Designing a minibinder against an arylsulfate sulfotransferase-like protein

A tyrosine stands out from one helix of our target, an arylsulfate sulfotransferase-like protein from Herbaspirillum sp. YR522, and offers a hydrogen bond to the backbone of an 88-residue minibinder. Nearby lie a greasy helical face and some charged side chains.

Target sequence, possibly one domain of the protein: MHLRRTTRASLFSPLQRSIRIHGVSTCLRIEKIYWDILSNLARREKTPLSTMLSDWDIQARTNHDEIKNFSAYVRVRCVAHLLQQMQTENIAL

Starting binder: NNLTDKEKIARVRRKLKKARKQLARDGAAPKSLEDLMAAARKFLESLKAIAPEMKELPEGTVVVIAGERRAKQGDRYIRVEDLIAANQ

Here is the predicted structure of the unmutated complex.
Amino acid sequence: MHLRRTTRASLFSPLQRSIRIHGVSTCLRIEKIYWDILSNLARREKTPLSTMLSDWDIQARTNHDEIKNFSAYVRVRCVAHLLQQMQTENIAL
Amino acid sequence: NNLTDKEKIARVRRKLKKARKQLARDGAAPKSLEDLMAAARKFLESLKAIAPEMKELPEGTVVVIAGERRAKQGDRYIRVEDLIAANQ
């Protein structure tokens, strides 16, 4: 049996999507894995993805954070979410 | 070291900013889930290294951790948005 798989490579390929942020269509290009994390997080918080990202845009602009690229800010938030999941699951010290 | 509160806060904020910038670099163009988990662990270790200094800061001090503003409430740093919601 010969089965072709495109799992992990496609998850780490950049994917551009248009998202409405503050009512303005904005293109955001991040790896598919980050889109999956965002969708899961928005679902868990019972918030539309566009609403959540609009809130994050405000936070990124106000935090004096030196992460000047919104895509990079989104990646930071996504990885921080993974860290929270690791701690909640009580995965070793 | 007998730093003032202002100096302690500034030092912690610089260390947190440095850790966030490193996290942003580590999260760019990941090649595997293992890379993402390694980035998360590295960031956690940075936070653990900063934690003693964060415990010394005055009550109510606001810092940015992983892109979110958090305020010192006792031994914890609580999201500012959560503190506002709790007071409504």

Nothing here is measured: the structures are computed, and each change in binding is a model's estimate of how well the interface holds. Mutations are always in the binder, and each variant is built on and compared with the incumbent, the best design so far.

1. What do L23->F and S32->Q do? L23, in the first helix, rests against target V76 and V79, while loop residue S32 grazes target F12. Result: The variant is predicted to bind far more weakly. The model cannot place it reliably. A phenylalanine may crowd the two valines, though either mutation could be responsible.

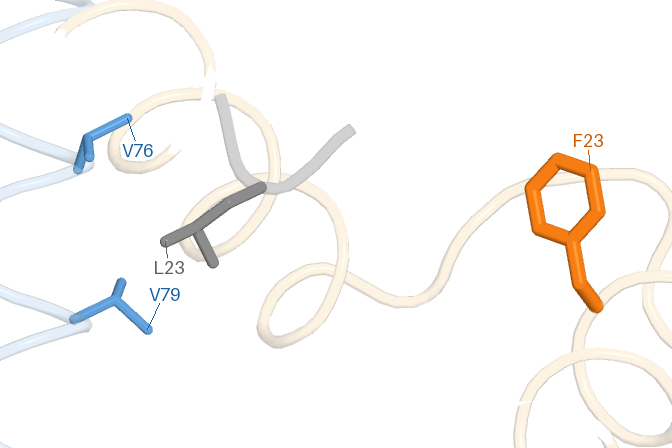
L23->F beside target V76 and V79, with the old side chain gray, the new one orange and target residues blue. Each close-up shows one of several predicted models, with close polar atoms joined by dashes; the discussion ignores those that don't recur across predictions.

2. How about A28->I with F43->H? A28, in the first helix, brushes target R75, and F43, in the second, brushes target L83. Result: This pair is expected to hurt badly. No dependable binding arrangement emerges, so added bulk at 28 and added polarity at 43 are only suspects.

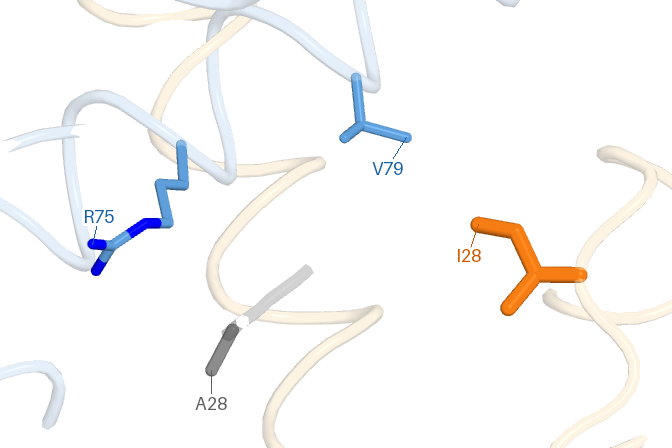
A28->I near target R75 and V79.

3. What follows from S32->V, A40->V and R69->N? S32 skims target F12, A40 in the second helix sits against target L83, and R69 in the second strand just reaches target N63. Result: Binding is predicted to be severely impaired. The docking is uncertain. One possibility is that a branched valine does not fit where alanine meets L83.

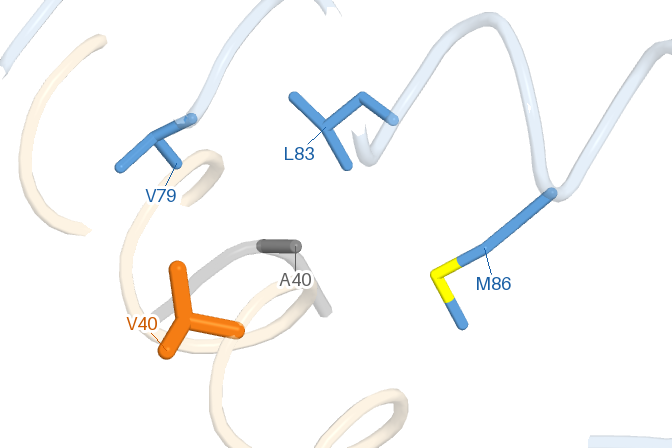
A40->V with target V79, L83 and M86.

4. What happens with R20->D and Y77->W? R20, in the first helix, lightly touches target I67 and V76, while Y77 in the third strand has no lasting contact. Result: The variant is predicted to bind more tightly and becomes the incumbent. D20 makes the same light contacts and W77 makes no steady ones, so the interface does not explain the gain.

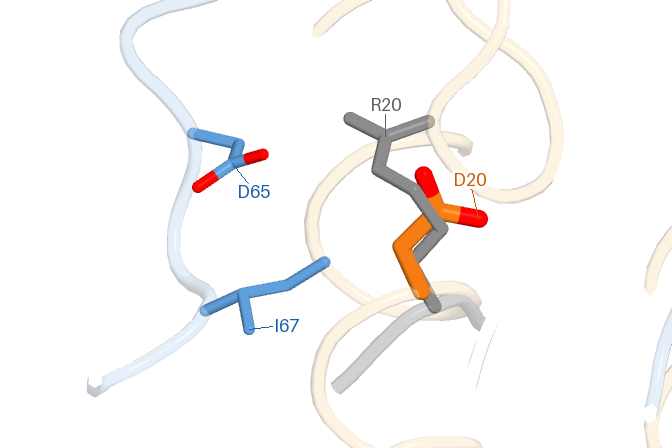
R20->D near target D65 and I67.

5. How do K17->R, L47->P and E68->Y fare? K17 in the first helix leans on target E66, L47 in the second has no regular partner, and E68 in the second strand forms a salt bridge with target R77. Result: This is expected to be a much weaker binder. Its position on the target is unresolved. Proline could disrupt the helix, or tyrosine could be too large beside R77.

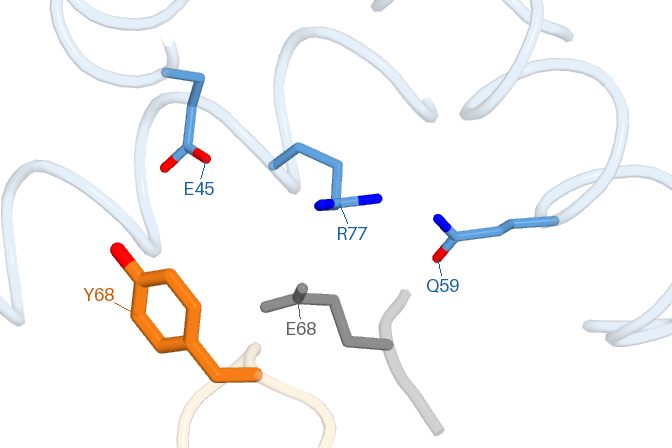
E68->Y with target E45, Q59 and R77.

6. What about K6->E, G27->L and E59->D? G27, in the first helix, hydrogen-bonds through its backbone to target Y34. K6 in that helix and E59 in a loop stay clear of the target. Result: The trio is expected to help, and all three mutations enter the incumbent. L27 keeps the hydrogen bond and adds packing against target R75, V76 and V79. Binder A24 now meets target I67, L36 trades target L82 for F12, and L23 loses target V79. Filling the space beside the valines is the likeliest benefit, since E6 and D59 remain out of contact, but the leucine is not tested alone.

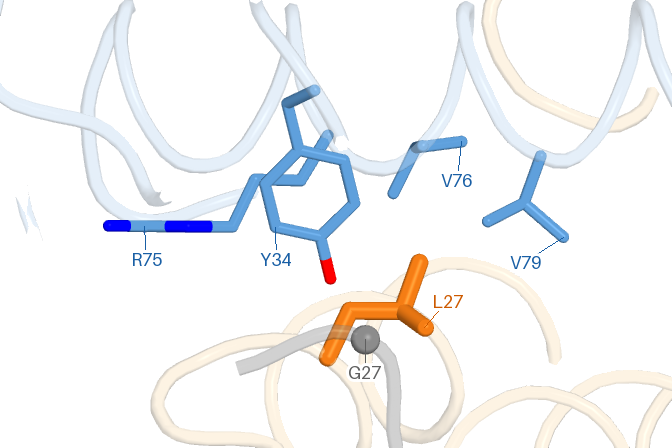
G27->L among target Y34, R75, V76 and V79.

7. Do D20->N, A71->V and D82->E matter? D20 lies near target D65, a fellow negative charge. A71 in the second strand and D82 in the third helix lack steady contacts. Result: The set is predicted to be neutral, so the incumbent stays. N20 brushes target D65 and I67, and binder L36 loses target F12. Removing the charge pairing brings no net gain, suggesting that any repulsion is mild.

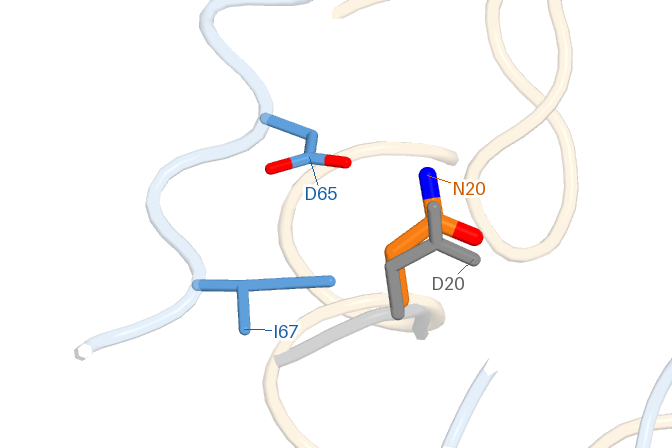
D20->N beside target D65 and I67.

8. What comes of Q22->K and R79->A? Q22 in the first helix has no consistent partner, and R79 in the third strand grazes target Q84. Result: No real change in binding is expected. Neither new side chain engages the target, although binder L33 settles against target F12. Both positions seem peripheral.

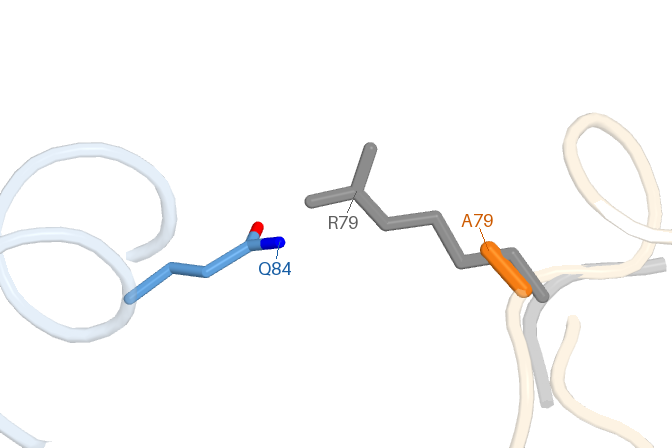
R79->A near target Q84.

9. What if we make D20->G, L27->Y and F43->Y? D20 neighbors target D65, L27 contacts target Y34, R75, V76 and V79, and F43 skims target L83. Result: The combination is predicted to be strongly deleterious. Y27 keeps the backbone hydrogen bond and lies against target Y34, R75, V79 and L82, but leaves V76. G20 has no steady contact, and Y43 still skims L83. Binder L23 and L47 gain contacts, while A24, L36 and A40 lose target I67, F12 and L83 respectively. The larger ring may shift the binder, or glycine may loosen its helix.

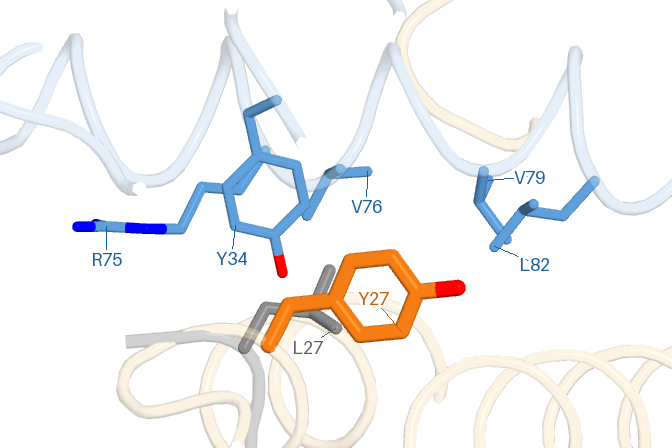
L27->Y among target Y34, R75, V76, V79 and L82.

10. How does the binder take P30->V, W77->Y and D82->E? Loop residue P30 nestles against target F12, E31 and Y34, whereas W77 and D82 stand apart. Result: Predicted binding is about the same. V30 retains only F12, binder L27 loses its hydrogen bond, and L36 leaves target I33 and Y34. New contacts from Y77 to target L93 and from binder L33 to target F12 may compensate.

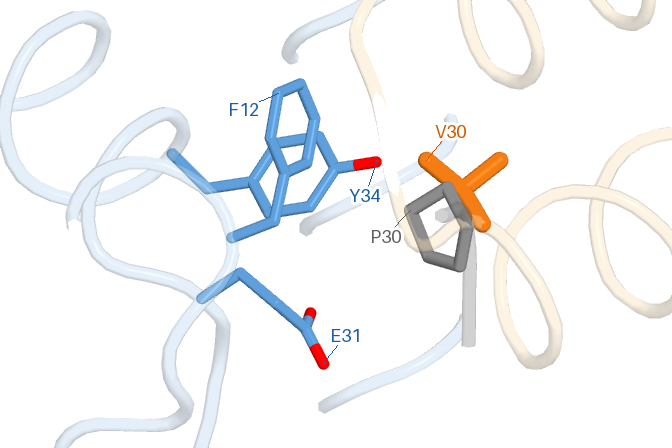
P30->V with target F12, E31 and Y34.

11. What is the effect of K31->R, A40->G and E68->R? Loop residue K31 brushes target F12, A40 meets target L83, and E68 pairs with target R77. Result: These mutations are predicted to be neutral overall. R31 still brushes F12, and G40 just reaches target V79 and L83. R68 lies against R77 despite their shared positive charge, which suggests the salt bridge is dispensable.

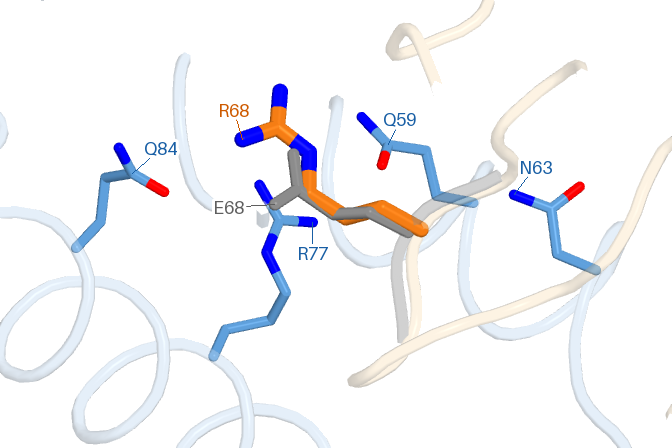
E68->R with target Q59, N63, R77 and Q84.

12. Where do K17->L, L44->Q and R69->Y lead? K17 now only grazes target H64 and E66, L44 in the second helix presses on target L83, and R69 rests on target N63. Result: The variant is predicted to bind more weakly. L17 meets E66, while Q44 and Y69 keep their partners, so lost contacts are not the explanation. A polar glutamine against leucine, or a leucine against glutamate, may be a poorer chemical match.

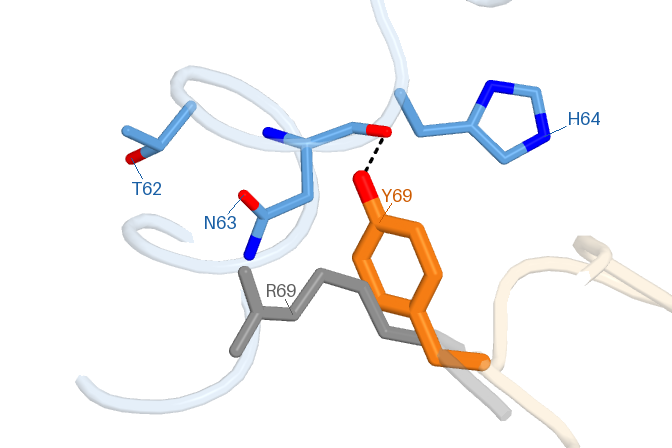
R69->Y beside target T62, N63 and H64.

13. Do A66->S and R79->M change anything? Loop residue A66 lightly touches target V76, R77 and A80, and R79 skims target Q84. Result: They are expected neither to help nor to hurt. The same faint contacts persist, probably too slight for these swaps to matter.

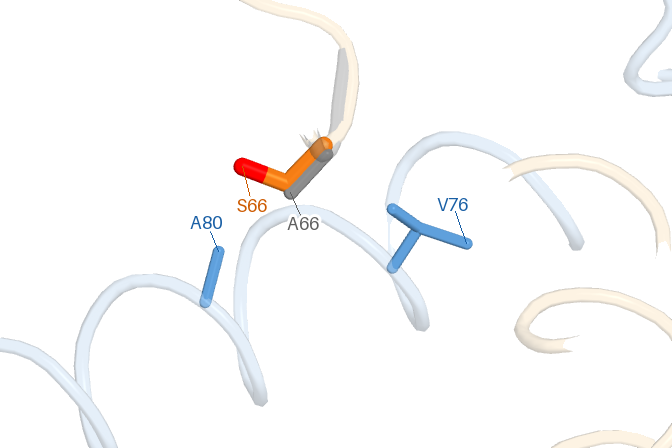
A66->S near target V76 and A80.

14. What do A24->E, P30->A and R79->A bring? A24 in the first helix sits on target I67, P30 on target F12, E31 and Y34, and R79 near target Q84. Result: Binding is predicted to hold level. E24 reaches target A72 as well as I67, and binder L36 gains target V79. A30 merely grazes F12, and A79 loses touch. Binder L27's hydrogen bond disappears again, hinting that proline helps position it.

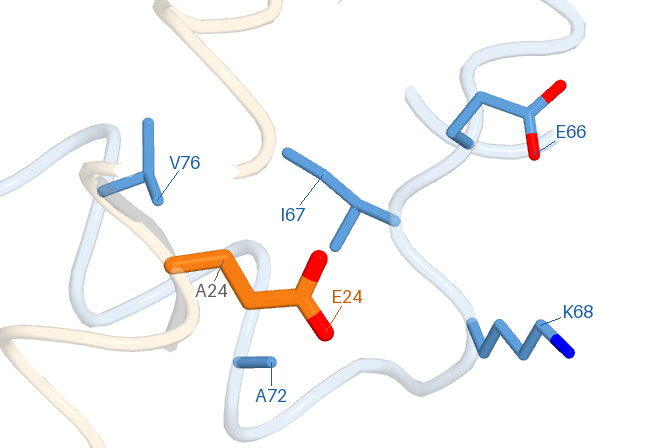
A24->E with target E66, I67, K68, A72 and V76.

15. How do K21->A, L33->W and E68->S play out? K21 in the first helix contacts target E66, L33 in the second brushes target F12, and E68 bridges to target R77. Result: This is expected to be an equally good binder. A21 still meets E66, W33 reaches target L82, S68 hydrogen-bonds to R77, and binder L47 picks up target I91. A small polar group seems sufficient at 68.

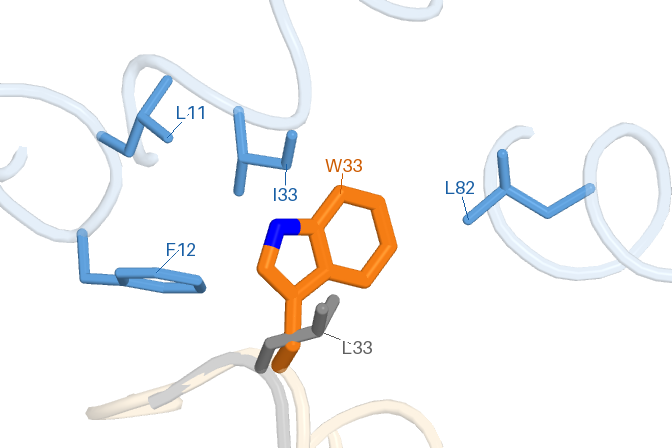
L33->W among target L11, F12, I33 and L82.

16. What about V64->L with E68->W? V64, in the first strand, rests against target N63, and E68 pairs with target R77. Result: The pair is predicted to impair binding sharply. No trustworthy complex is obtained. Since arginine and serine are tolerated at 68, a bulky ring is a likelier problem than lost charge, though L64 may contribute.

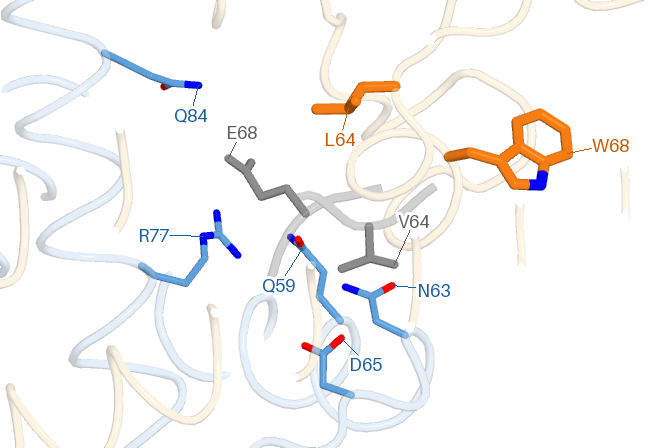
E68->W and V64->L with target Q59, N63, D65, R77 and Q84.

17. What do L47->I and R69->K do? L47 now lies against target L93, and R69 against target N63. Result: These conservative swaps are predicted to be neutral. I47 only skims L93, K69 keeps N63, and binder L33 takes over target F12 from L36. Similar chemistry probably preserves a similar fit.

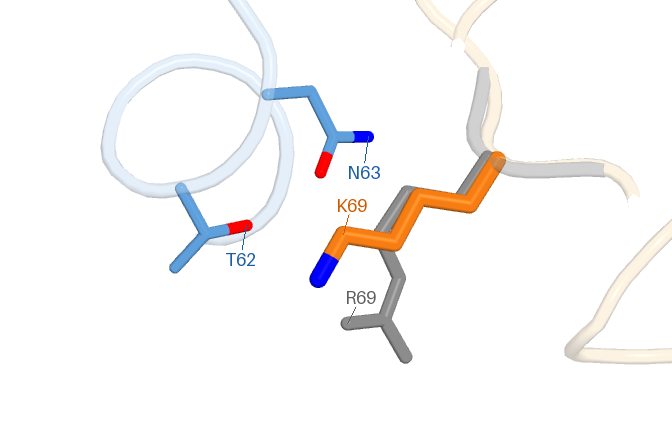
R69->K beside target T62 and N63.

The best design is variant 6, which carries K6->E, R20->D, G27->L, E59->D and Y77->W. It has a confidently modelled interface and is predicted to bind more tightly than the start.

Final binder: NNLTDEEKIARVRRKLKKADKQLARDLAAPKSLEDLMAAARKFLESLKAIAPEMKELPDGTVVVIAGERRAKQGDRWIRVEDLIAANQ

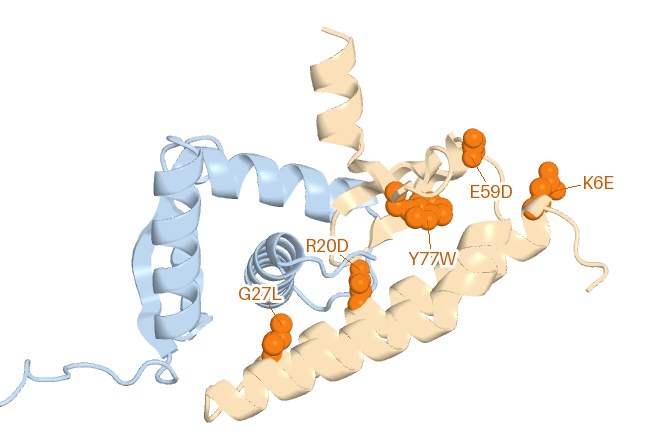
The final complex, with the target pale blue, the binder pale orange and side chains that differ from the start as orange spheres.

For this target, the predictions favor moderately sized hydrophobic side chains along the helical face: binder L23 and L27 against target V76 and V79, a small residue at 40 and leucine at 44 against target L83, and L36 against target F12, I33 and Y34. At the other end, binder V64 and R69 meet target N63, and the G67 backbone hydrogen-bonds to target N63 and Y73. Binder position 68 accepts glutamate, serine or arginine beside target R77, and P30 and the hydrogen bond to target Y34 can be given up when other contacts form.

The predictions argue against aromatic rings at binder positions 23, 27 and 68, valine at 40, glutamine at 44 and proline in the second helix. Each appears only alongside other mutations, so these are cautions rather than isolated effects.